User: A tryptophan sits in a loop at this binding site on an HMA domain-containing protein from Bacillaceae. The binder is a nanobody, numbered sequentially along its chain.

Target: MEDAVIVIKNMQNQADADRVMGALEDVWGVLQVQVDLSQNRARLTFDNRMAQLQDFERKLLDNGYEVASGSMEQ

Starting nanobody: QVQLVESGGGSVQAGGSLRLSCVASGDILSIKFFGWFRQAPGKEREGVAALRLADGTTYYADSVKGRFTVSLDNAKNTVYLQMNSLKPEDTALYYCAAQIIILLSTTTSIAYFYWGQGTQVTVSA

Here is the predicted structure of the unmutated complex.
């Protein structure tokens, strides 16, 4: 089990927050998602035997969101 | 509530095949993923395969890639695990699981899993 925080630069309103939450929920291995619109952040708990942080970052990128500071290549 | 019933377990020799079935009933429209897990004696339960219902995307543990296939028959609400080229290391109790998302608040959601009772797979050398 692993915890991580992702910063989302272009999350501007509740509709963005809802869409971010839905995208993160759609990754196999997710256990918990918490989205903080005021801080432009999402906090994740996930099973790192099933998913890696990069899977969540890629899902956000595929949905049109920019993530700050991270290893997105592998 | 979701109920899951596995079947199809048994004993085979190494190199053999088995097909597991899992019939889902209850509130099945809320399921996002079906998964297969296994637990061997003295080991932690581990994910084996999964299927995302929205688009049919499949996921496999490295140890079973190329040998196991997960599939869904929507008309029967049944998920299958086809296990080929079985090895003694595949011996375990196999569980079907269904994942839903529960909204705890407008800012927080969690994954919740329903589990079947398990079906034993034994692979002899």
């Amino acid at each position: 089990m692993e915890d991580a925080v992702i910063v989302i630069k272009n999350m501007q309103n509740q509709a963005d927050a809802d869409r971010v939450m839905g995208a993160l929920e759609d990754v196999w291995g997710v256990l918990q998602v918490q989205v903080d619109l005021s801080q432009n952040r999402a906090r994740l708990t996930f099973d790192n035997r099933m998913a890696q942080l990069q899977d969540f970052e890629r899902k956000l990128l595929d949905n049109g969101y920019e993530v700050a500071s991270g290893s997105m290549e592998q | 509530q979701v109920q899951l019933v596995e079947s199809g377990g048994g004993s085979v020799q190494a190199g053999g095949s088995l097909r597991l079935s899992c019939v889902a009933s209850g509130d099945i429209l809320s399921i996002k993923f079906f998964g297969w897990f296994r637990q061997a004696p003295g080991k932690e339960r581990e994910g084996v395969a999964a299927l995302r219902l929205a688009d049919g995307t499949t996921y496999y543990a490295d140890s079973v890639k190329g040998r196991f296939t997960v599939s869904l028959d929507n008309a029967k609400n049944t998920v299958y695990l086809q296990m080929n080229s079985l090895k003694p290391e595949d011996t375990a109790l196999y569980y079907c699981a269904a994942q839903i998302i529960i909204l705890l608040s407008t800012t927080t959601s969690i994954a919740y899993f329903y589990w079947g009772q398990g079906t034993q797979v034994t692979v002899s050398a």

How do the two meet?

Reply: All structures and outcomes here are computed, so they are plausible but untested. That tryptophan, the target's Trp28, is surrounded by the nanobody's Phe33, Phe37, Ala50, Tyr59 and Phe113. The binder's CDR3 loop pairs backbone to backbone with a target strand at Leu31, Val33 and Val35. Nearby, the target's Glu25 and Asp26 form an acidic patch.

User: Would you expect G35L+Y59A+S109Q to loosen this binder's hold on the target?

Reply: Yes, the predicted hold loosens greatly, and no reliable bound arrangement emerges. In the starting design, Gly35 grazes the target's Trp28, Tyr59 lies against it, and Ser109 hydrogen bonds to the target's Glu25. Crowding at 35, a gap at 59 or a poor fit at 109 could each be responsible.

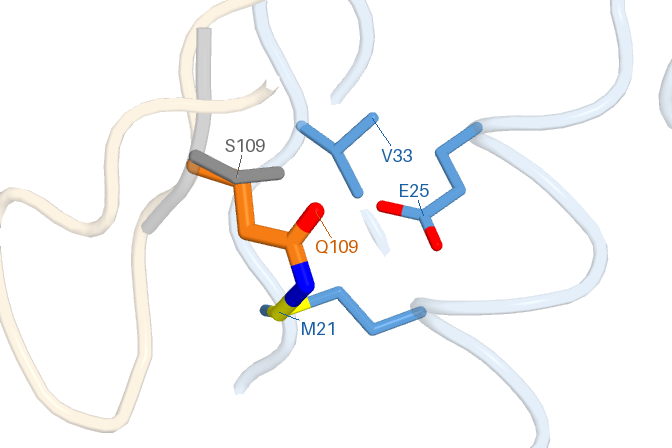
S109Q beside the target's Met21, Glu25 and Val33, with the old side chain gray, the new one orange and target residues blue. In every panel, a dashed line is a polar contact in that particular model; some don't hold up in repeat predictions, and the text doesn't count them.

User: Categorise A54R+T107S+I110V: affinity-enhancing, affinity-reducing, or affinity-neutral.

Reply: Affinity-enhancing, as predicted, and this mutant becomes the current lead. In CDR2, Ala54 has no stable contact, whereas Arg54 forms a salt bridge with the target's Asp26, despite nearing its positive Lys59. The binder's Arg52 now also rests on Asp26. Ser107 and Val110 preserve their predecessors' contacts. The added charge pair is a plausible cause, but the substitutions aren't separated.

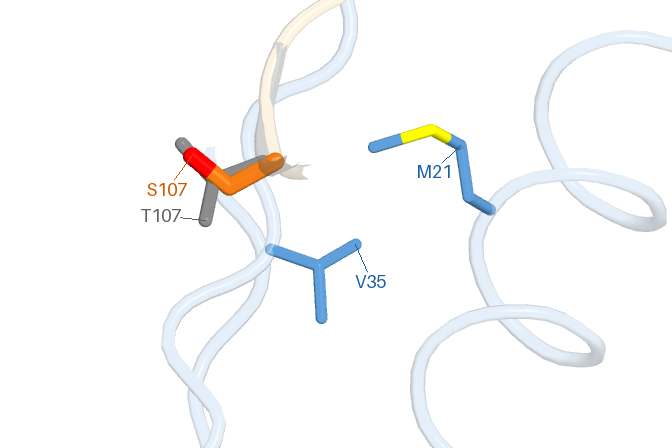
T107S with the target's Met21 and Val35.

User: Is K32G+F33Y+L103M harmful or helpful to the complex?

Reply: Very harmful, by prediction. In CDR1, Gly32 gives up Lys32's salt bridge to the target's Asp26. Tyr33 still lies against Asp26 and Trp28 and adds a hydrogen bond to the Asp26 backbone, while Met103, like the leucine, only brushes the target. The missing bridge, a floppier loop or an awkwardly buried hydroxyl might explain it.

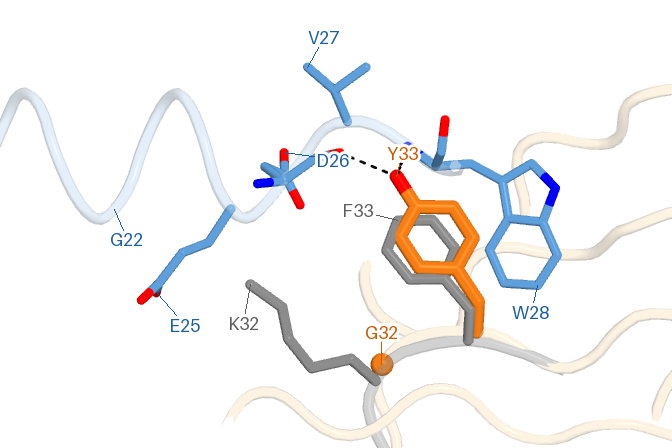
F33Y and K32G near the target's Glu25, Asp26 and Trp28.

User: Is A50S+S107A+F113W predicted to strengthen or weaken binding?

Reply: Predicted to weaken it sharply. The binder's positions 50 and 113 still touch the target's Trp28, and 107 keeps its backbone bond to Val35, so the contacts don't explain the drop. Perhaps the pocket around Trp28 dislikes a polar serine or a larger ring.

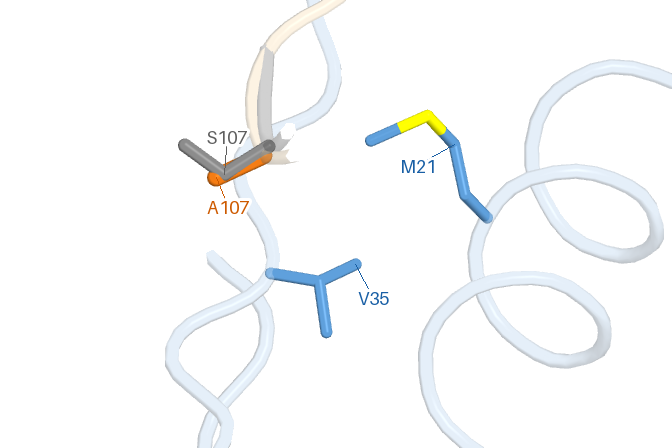
S107A with the target's Met21 and Val35.

User: Would you expect R52I+R54S+T108N to loosen the hold?

Reply: Yes, drastically in the prediction, which finds no dependable complex. In the current lead, both arginines form salt bridges with the target's Asp26, and Thr108 rests on its Gln32. Changing both CDR2 partners at once may leave that aspartate poorly served, though Asn108 could contribute.

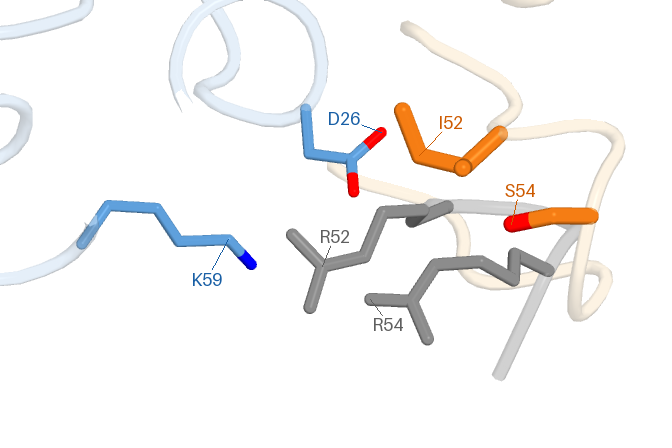
R52I and R54S with the target's Asp26 and Lys59.

User: How would you categorise Y59L alone?

Reply: Strongly affinity-reducing, as modelled. The binder's Leu59 still touches the target's Trp28, but a backbone hydrogen bond from framework Arg45 to the target's Arg49 disappears. Hydrophobic contact alone seems insufficient here; a broad aromatic ring probably seats the tryptophan better.

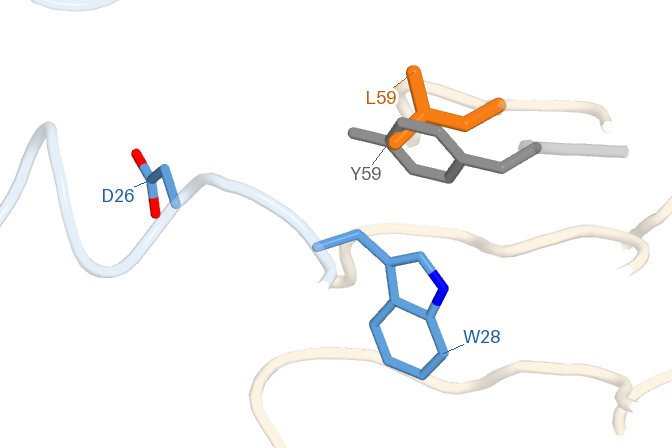
Y59L with the target's Asp26 and Trp28.

User: Is Y59R+S107H+V110T harmful or helpful?

Reply: Predicted to be very harmful. Arg59 leaves the target's Trp28 for its Met50 backbone and a salt bridge with its Asp55. His107 keeps the strand pairing, and Thr110 trades contact with the target's Gln32 for a hydrogen bond to the Leu31 backbone. These polar gains apparently can't repay the lost packing.

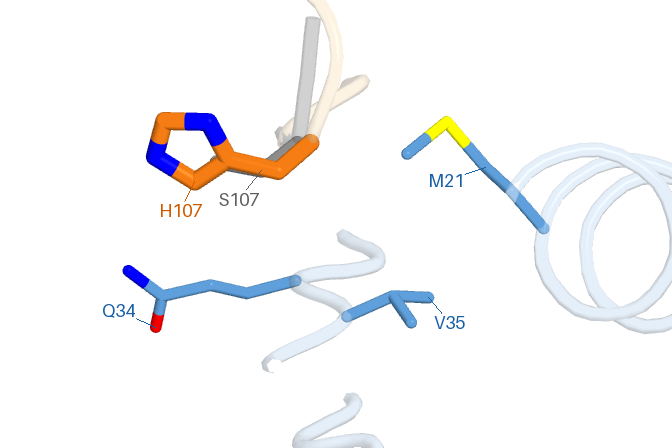
S107H with the target's Met21, Gln34 and Val35.

User: Does R54H+Q99F+V110Q strengthen or weaken predicted binding?

Reply: It is predicted to weaken it. His54 replaces the salt bridge to the target's Asp26 with a hydrogen bond. Phe99 presses against the target's Trp28 and Val30, which Gln99 only skims, while Gln110 largely loses valine's contact with Gln32. Which substitution costs most is unclear.

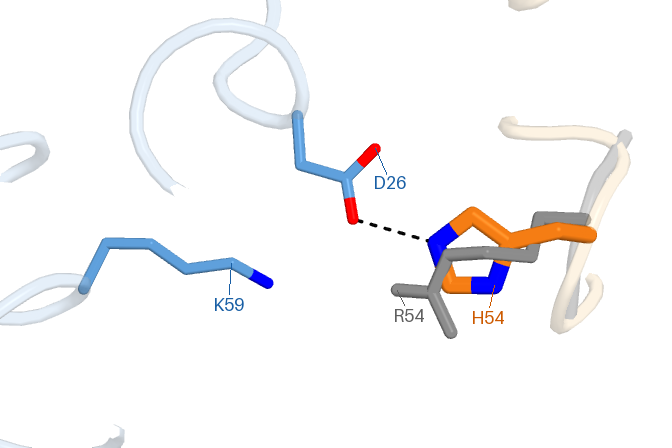
R54H with the target's Asp26 and Lys59.

User: Would you expect Y59N+T108H+F113L to loosen the hold?

Reply: Yes, a much looser hold is predicted. Asn59 loses touch with the target's Trp28, Leu113 stays against it, and the binder's Arg45 loses its bond to Arg49. His108 gains hydrogen bonds to the target's Gln32 and Gln34, but removing two aromatic rings from around Trp28 likely outweighs that.

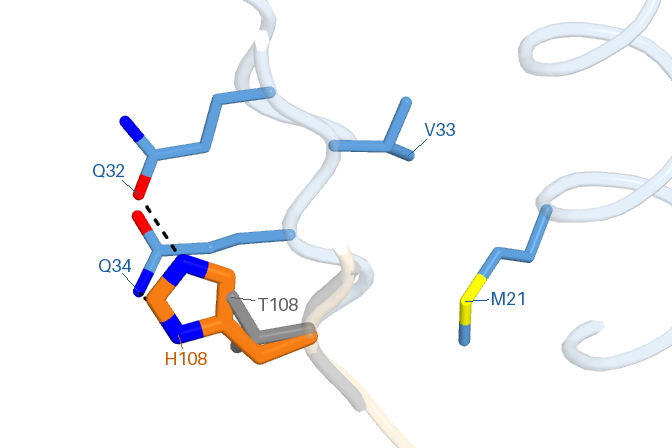
T108H with the target's Gln32, Val33 and Gln34.

User: Which category fits Y59W+Q99K+I101Y?

Reply: Affinity-enhancing in the prediction, making this the current lead. Trp59 covers the target's Met50 as well as Trp28. Lys99 lies along Trp28 and hydrogen bonds to the backbone of Trp28 and Val30. Tyr101 retains isoleucine's contact with the target's Glu25, adds a bond to its backbone and reaches Val30. Elsewhere, the binder's Ser109 gains contact with Met21, and Arg52 loses its salt bridge. Wider packing and donors for backbone carbonyls plausibly both help, but no substitution can take sole credit.

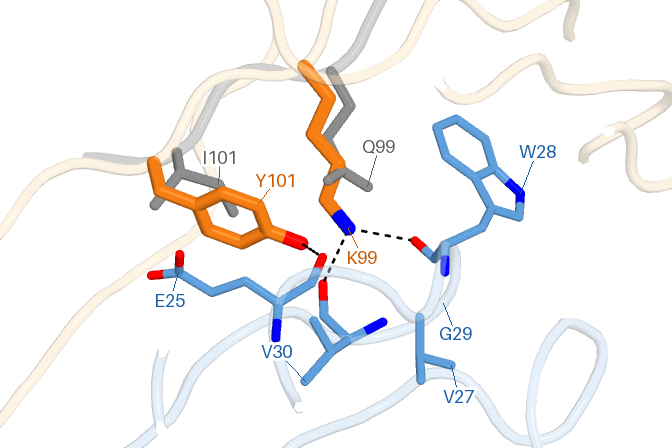
Q99K and I101Y with the target's Glu25, Trp28 and Val30.

User: Is F33P+R54G+T106S harmful or helpful?

Reply: Severely harmful, as computed, with no credible bound arrangement. The substitutions remove Phe33's ring from the target's Asp26 and Trp28, and Arg54's bridge to Asp26. Proline and glycine may also distort the loops. Thr106 hardly meets the target, making it a less likely cause.

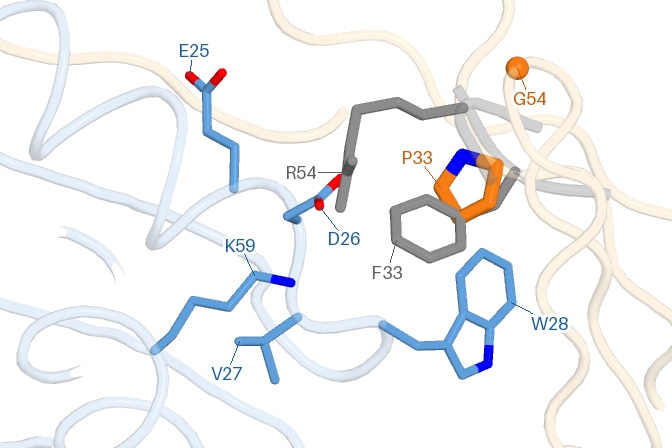
F33P and R54G with the target's Asp26, Trp28 and Lys59.

User: Is R54H by itself predicted to strengthen or weaken binding?

Reply: Neither; predicted binding stays about the same, and Arg54 is kept. His54 hydrogen bonds to the target's Asp26 and rests against it, without arginine's like-charge approach to Lys59. The salt bridge therefore seems replaceable. This also casts suspicion on Q99F or V110Q in the earlier histidine mutant, although the background differs.

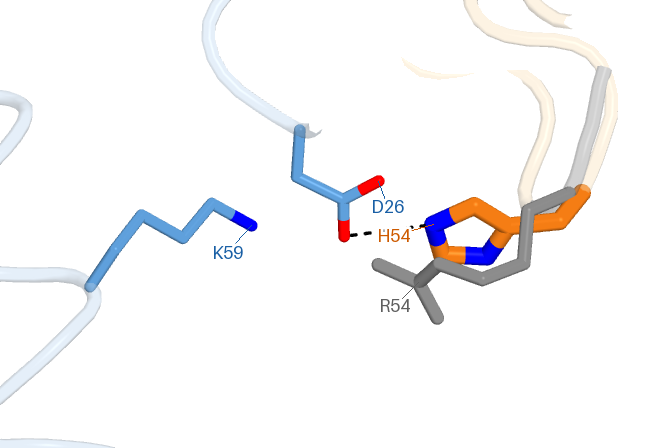
R54H with the target's Asp26 and Lys59.

User: Would you expect F33R+Y101F+S109P to loosen the hold?

Reply: Yes, the predicted loss is large, and the nanobody has no trustworthy placement. Arg33 puts a charge where a ring meets the target's Trp28, and Phe101 lacks the hydroxyl that likely bonds to the Glu25 backbone. Pro109 has neither serine's hydroxyl nor a backbone NH for strand pairing. Any of these could matter.

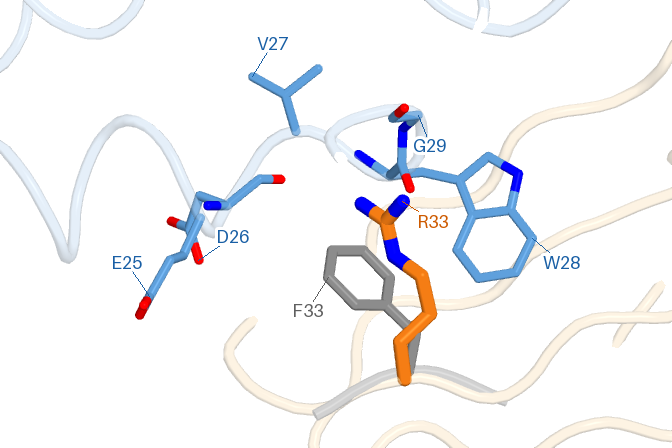
F33R, with the mutant overlaid on the current lead's pose, near the target's Glu25, Asp26 and Trp28.

User: Categorise R52N.

Reply: Affinity-enhancing, according to the prediction, and it is carried forward as the current lead. Arg52, now without its salt bridge, bonds to the target's Asp26 backbone but sits near the target's positive Lys59. Asn52 keeps that bond, adds one to the Asp26 side chain and removes the like-charge pairing. A short neutral donor seems to fit better, even though the binder's Asp55 now comes close to Asp26.

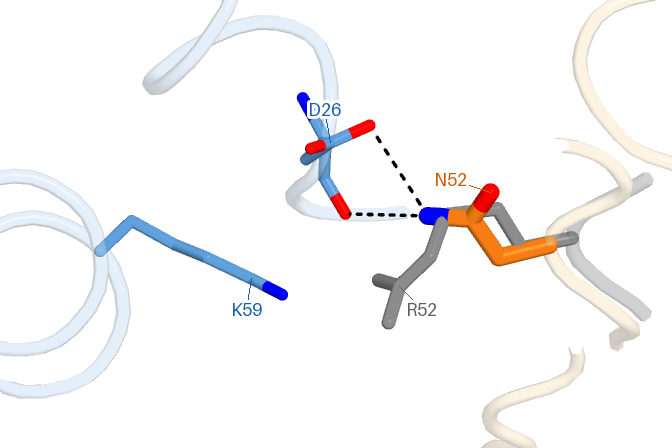
R52N with the target's Asp26 and Lys59.

User: Is R54L+Y101A+T108S harmful or helpful?

Reply: Harmful, by prediction. Leu54 cannot bond to the target's Asp26 and scarcely reaches it. Ala101 still touches the target's Glu25 but loses the backbone bond and Val30, while Ser108 shifts from Gln32 to Gln34. The lost polar bonds probably outweigh small packing gains by the binder's Phe33 and Leu103.

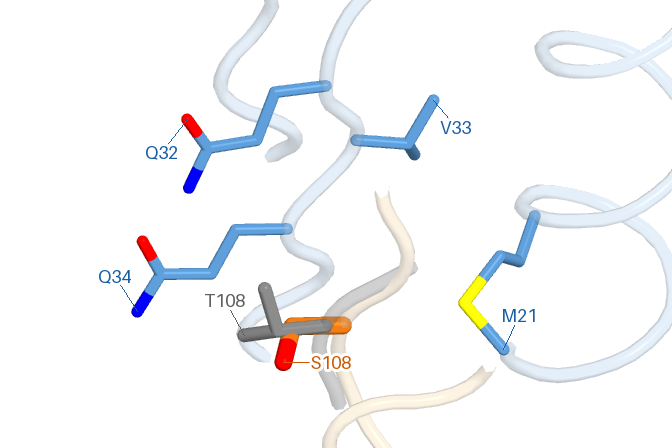
T108S with the target's Gln32, Val33 and Gln34.

User: Is S109A+A111G+F113S predicted to strengthen or weaken binding?

Reply: Predicted to weaken it greatly, leaving no convincing complex. In the current lead, Ser109 bonds to the target's Glu25, Ala111 touches Leu31, and Phe113 spans Leu31 and Trp28. Backbone pairing remains chemically possible, but trimming these side chains probably deprives CDR3 of its support.

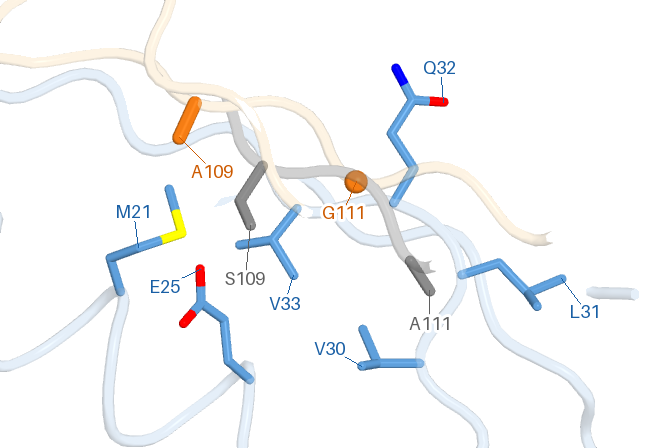
S109A and A111G with the target's Glu25, Leu31 and Val33.

User: Would you expect F33L+A50I+S109H to loosen the hold?

Reply: Yes, it is predicted to loosen. Leu33 and Ile50 both touch the target's Trp28, but position 33 loses Asp26, and the binder's Trp59 loses both Trp28 and Met50. His109 preserves serine's hydrogen bonds. The bulkier Ile50 may be displacing Trp59, though this mutant doesn't isolate that effect.

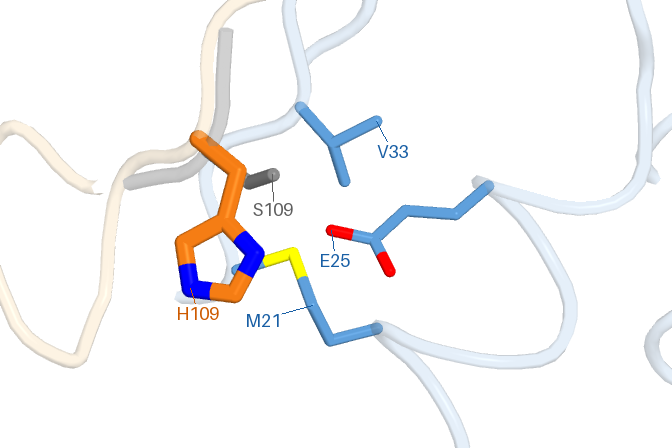
S109H with the target's Met21, Glu25 and Val33.

User: Which category does F33N fall into?

Reply: Strongly affinity-reducing, as modelled. Asn33 still touches the target's Trp28 but no longer lies against Asp26, and the binder's Asn52 loses its bond to the Asp26 side chain. A new bond from Trp59 to the target's Met50 backbone doesn't compensate. The small amide seems unable to fill the ring's place.

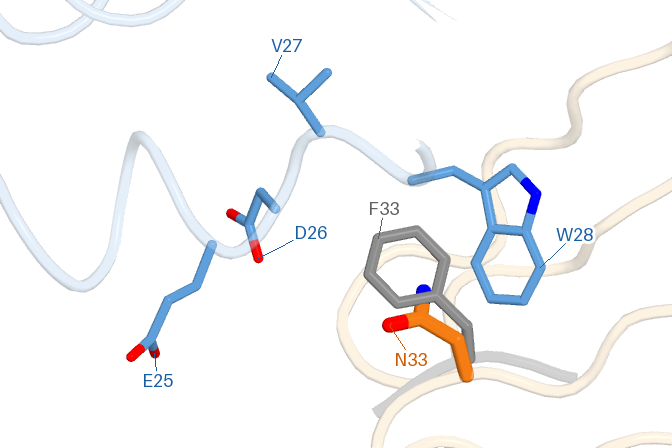
F33N with the target's Asp26, Val27 and Trp28.

User: Is F33I harmful or helpful?

Reply: Very harmful, in the prediction. Ile33 is hydrophobic, yet it too keeps the target's Trp28 and loses Asp26. That suggests phenylalanine's flat shape and reach matter, beyond its being nonpolar.

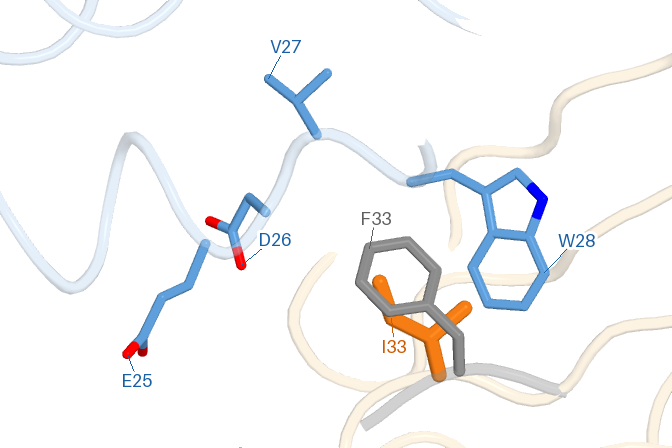
F33I with the target's Asp26, Val27 and Trp28.

User: Which design comes out best overall?

Reply: The one carrying R52N+A54R+Y59W+Q99K+I101Y+T107S+I110V. Its predicted binding is far better than the starting nanobody's, and its interface is modelled with confidence.

Final nanobody: QVQLVESGGGSVQAGGSLRLSCVASGDILSIKFFGWFRQAPGKEREGVAALNLRDGTTWYADSVKGRFTVSLDNAKNTVYLQMNSLKPEDTALYYCAAKIYILLSTSTSVAYFYWGQGTQVTVSA

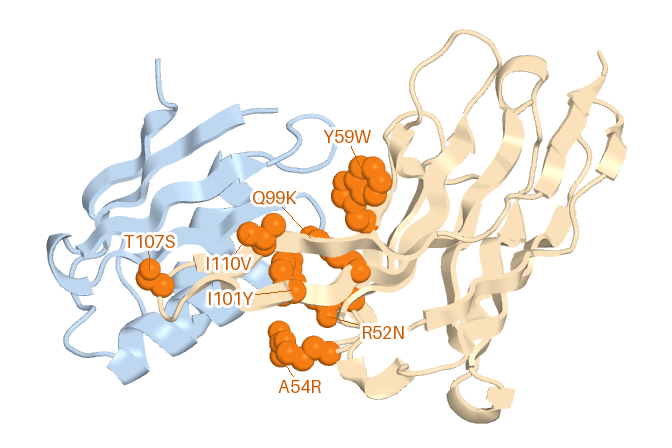
The whole final complex, with the target pale blue, the binder pale orange and side chains that differ from the start as orange spheres.

User: What does this target want from a binder?

Reply: The predictions favor an aromatic enclosure for the target's Trp28: phenylalanine at binder positions 33, 37 and 113, tryptophan at 59, and a small alanine at 50. Single substitutions show most clearly that the rings at 33 and 59 matter. Lys99 and Tyr101, introduced alongside Trp59, add packing and hydrogen bonds to the neighbouring target backbone.

At the target's Asp26, they favor hydrogen-bond donors: asparagine at 52, and arginine or histidine at 54. More positive charge isn't automatically better, perhaps because the target's Lys59 is close.

Along the target's strand, they favor keeping the CDR3 backbone pairing through 107, 109 and 111, with compact side chains and a donor at 109 for Glu25. Framework Glu44 also pairs with the target's Arg49, though no mutant tests it.

Avoid replacing the rings at 33 and 59 with aliphatic or polar side chains, stripping donors from around Asp26, or trimming the CDR3 anchors together. Extra hydrogen bonds elsewhere don't appear to make up for a weaker fit around Trp28.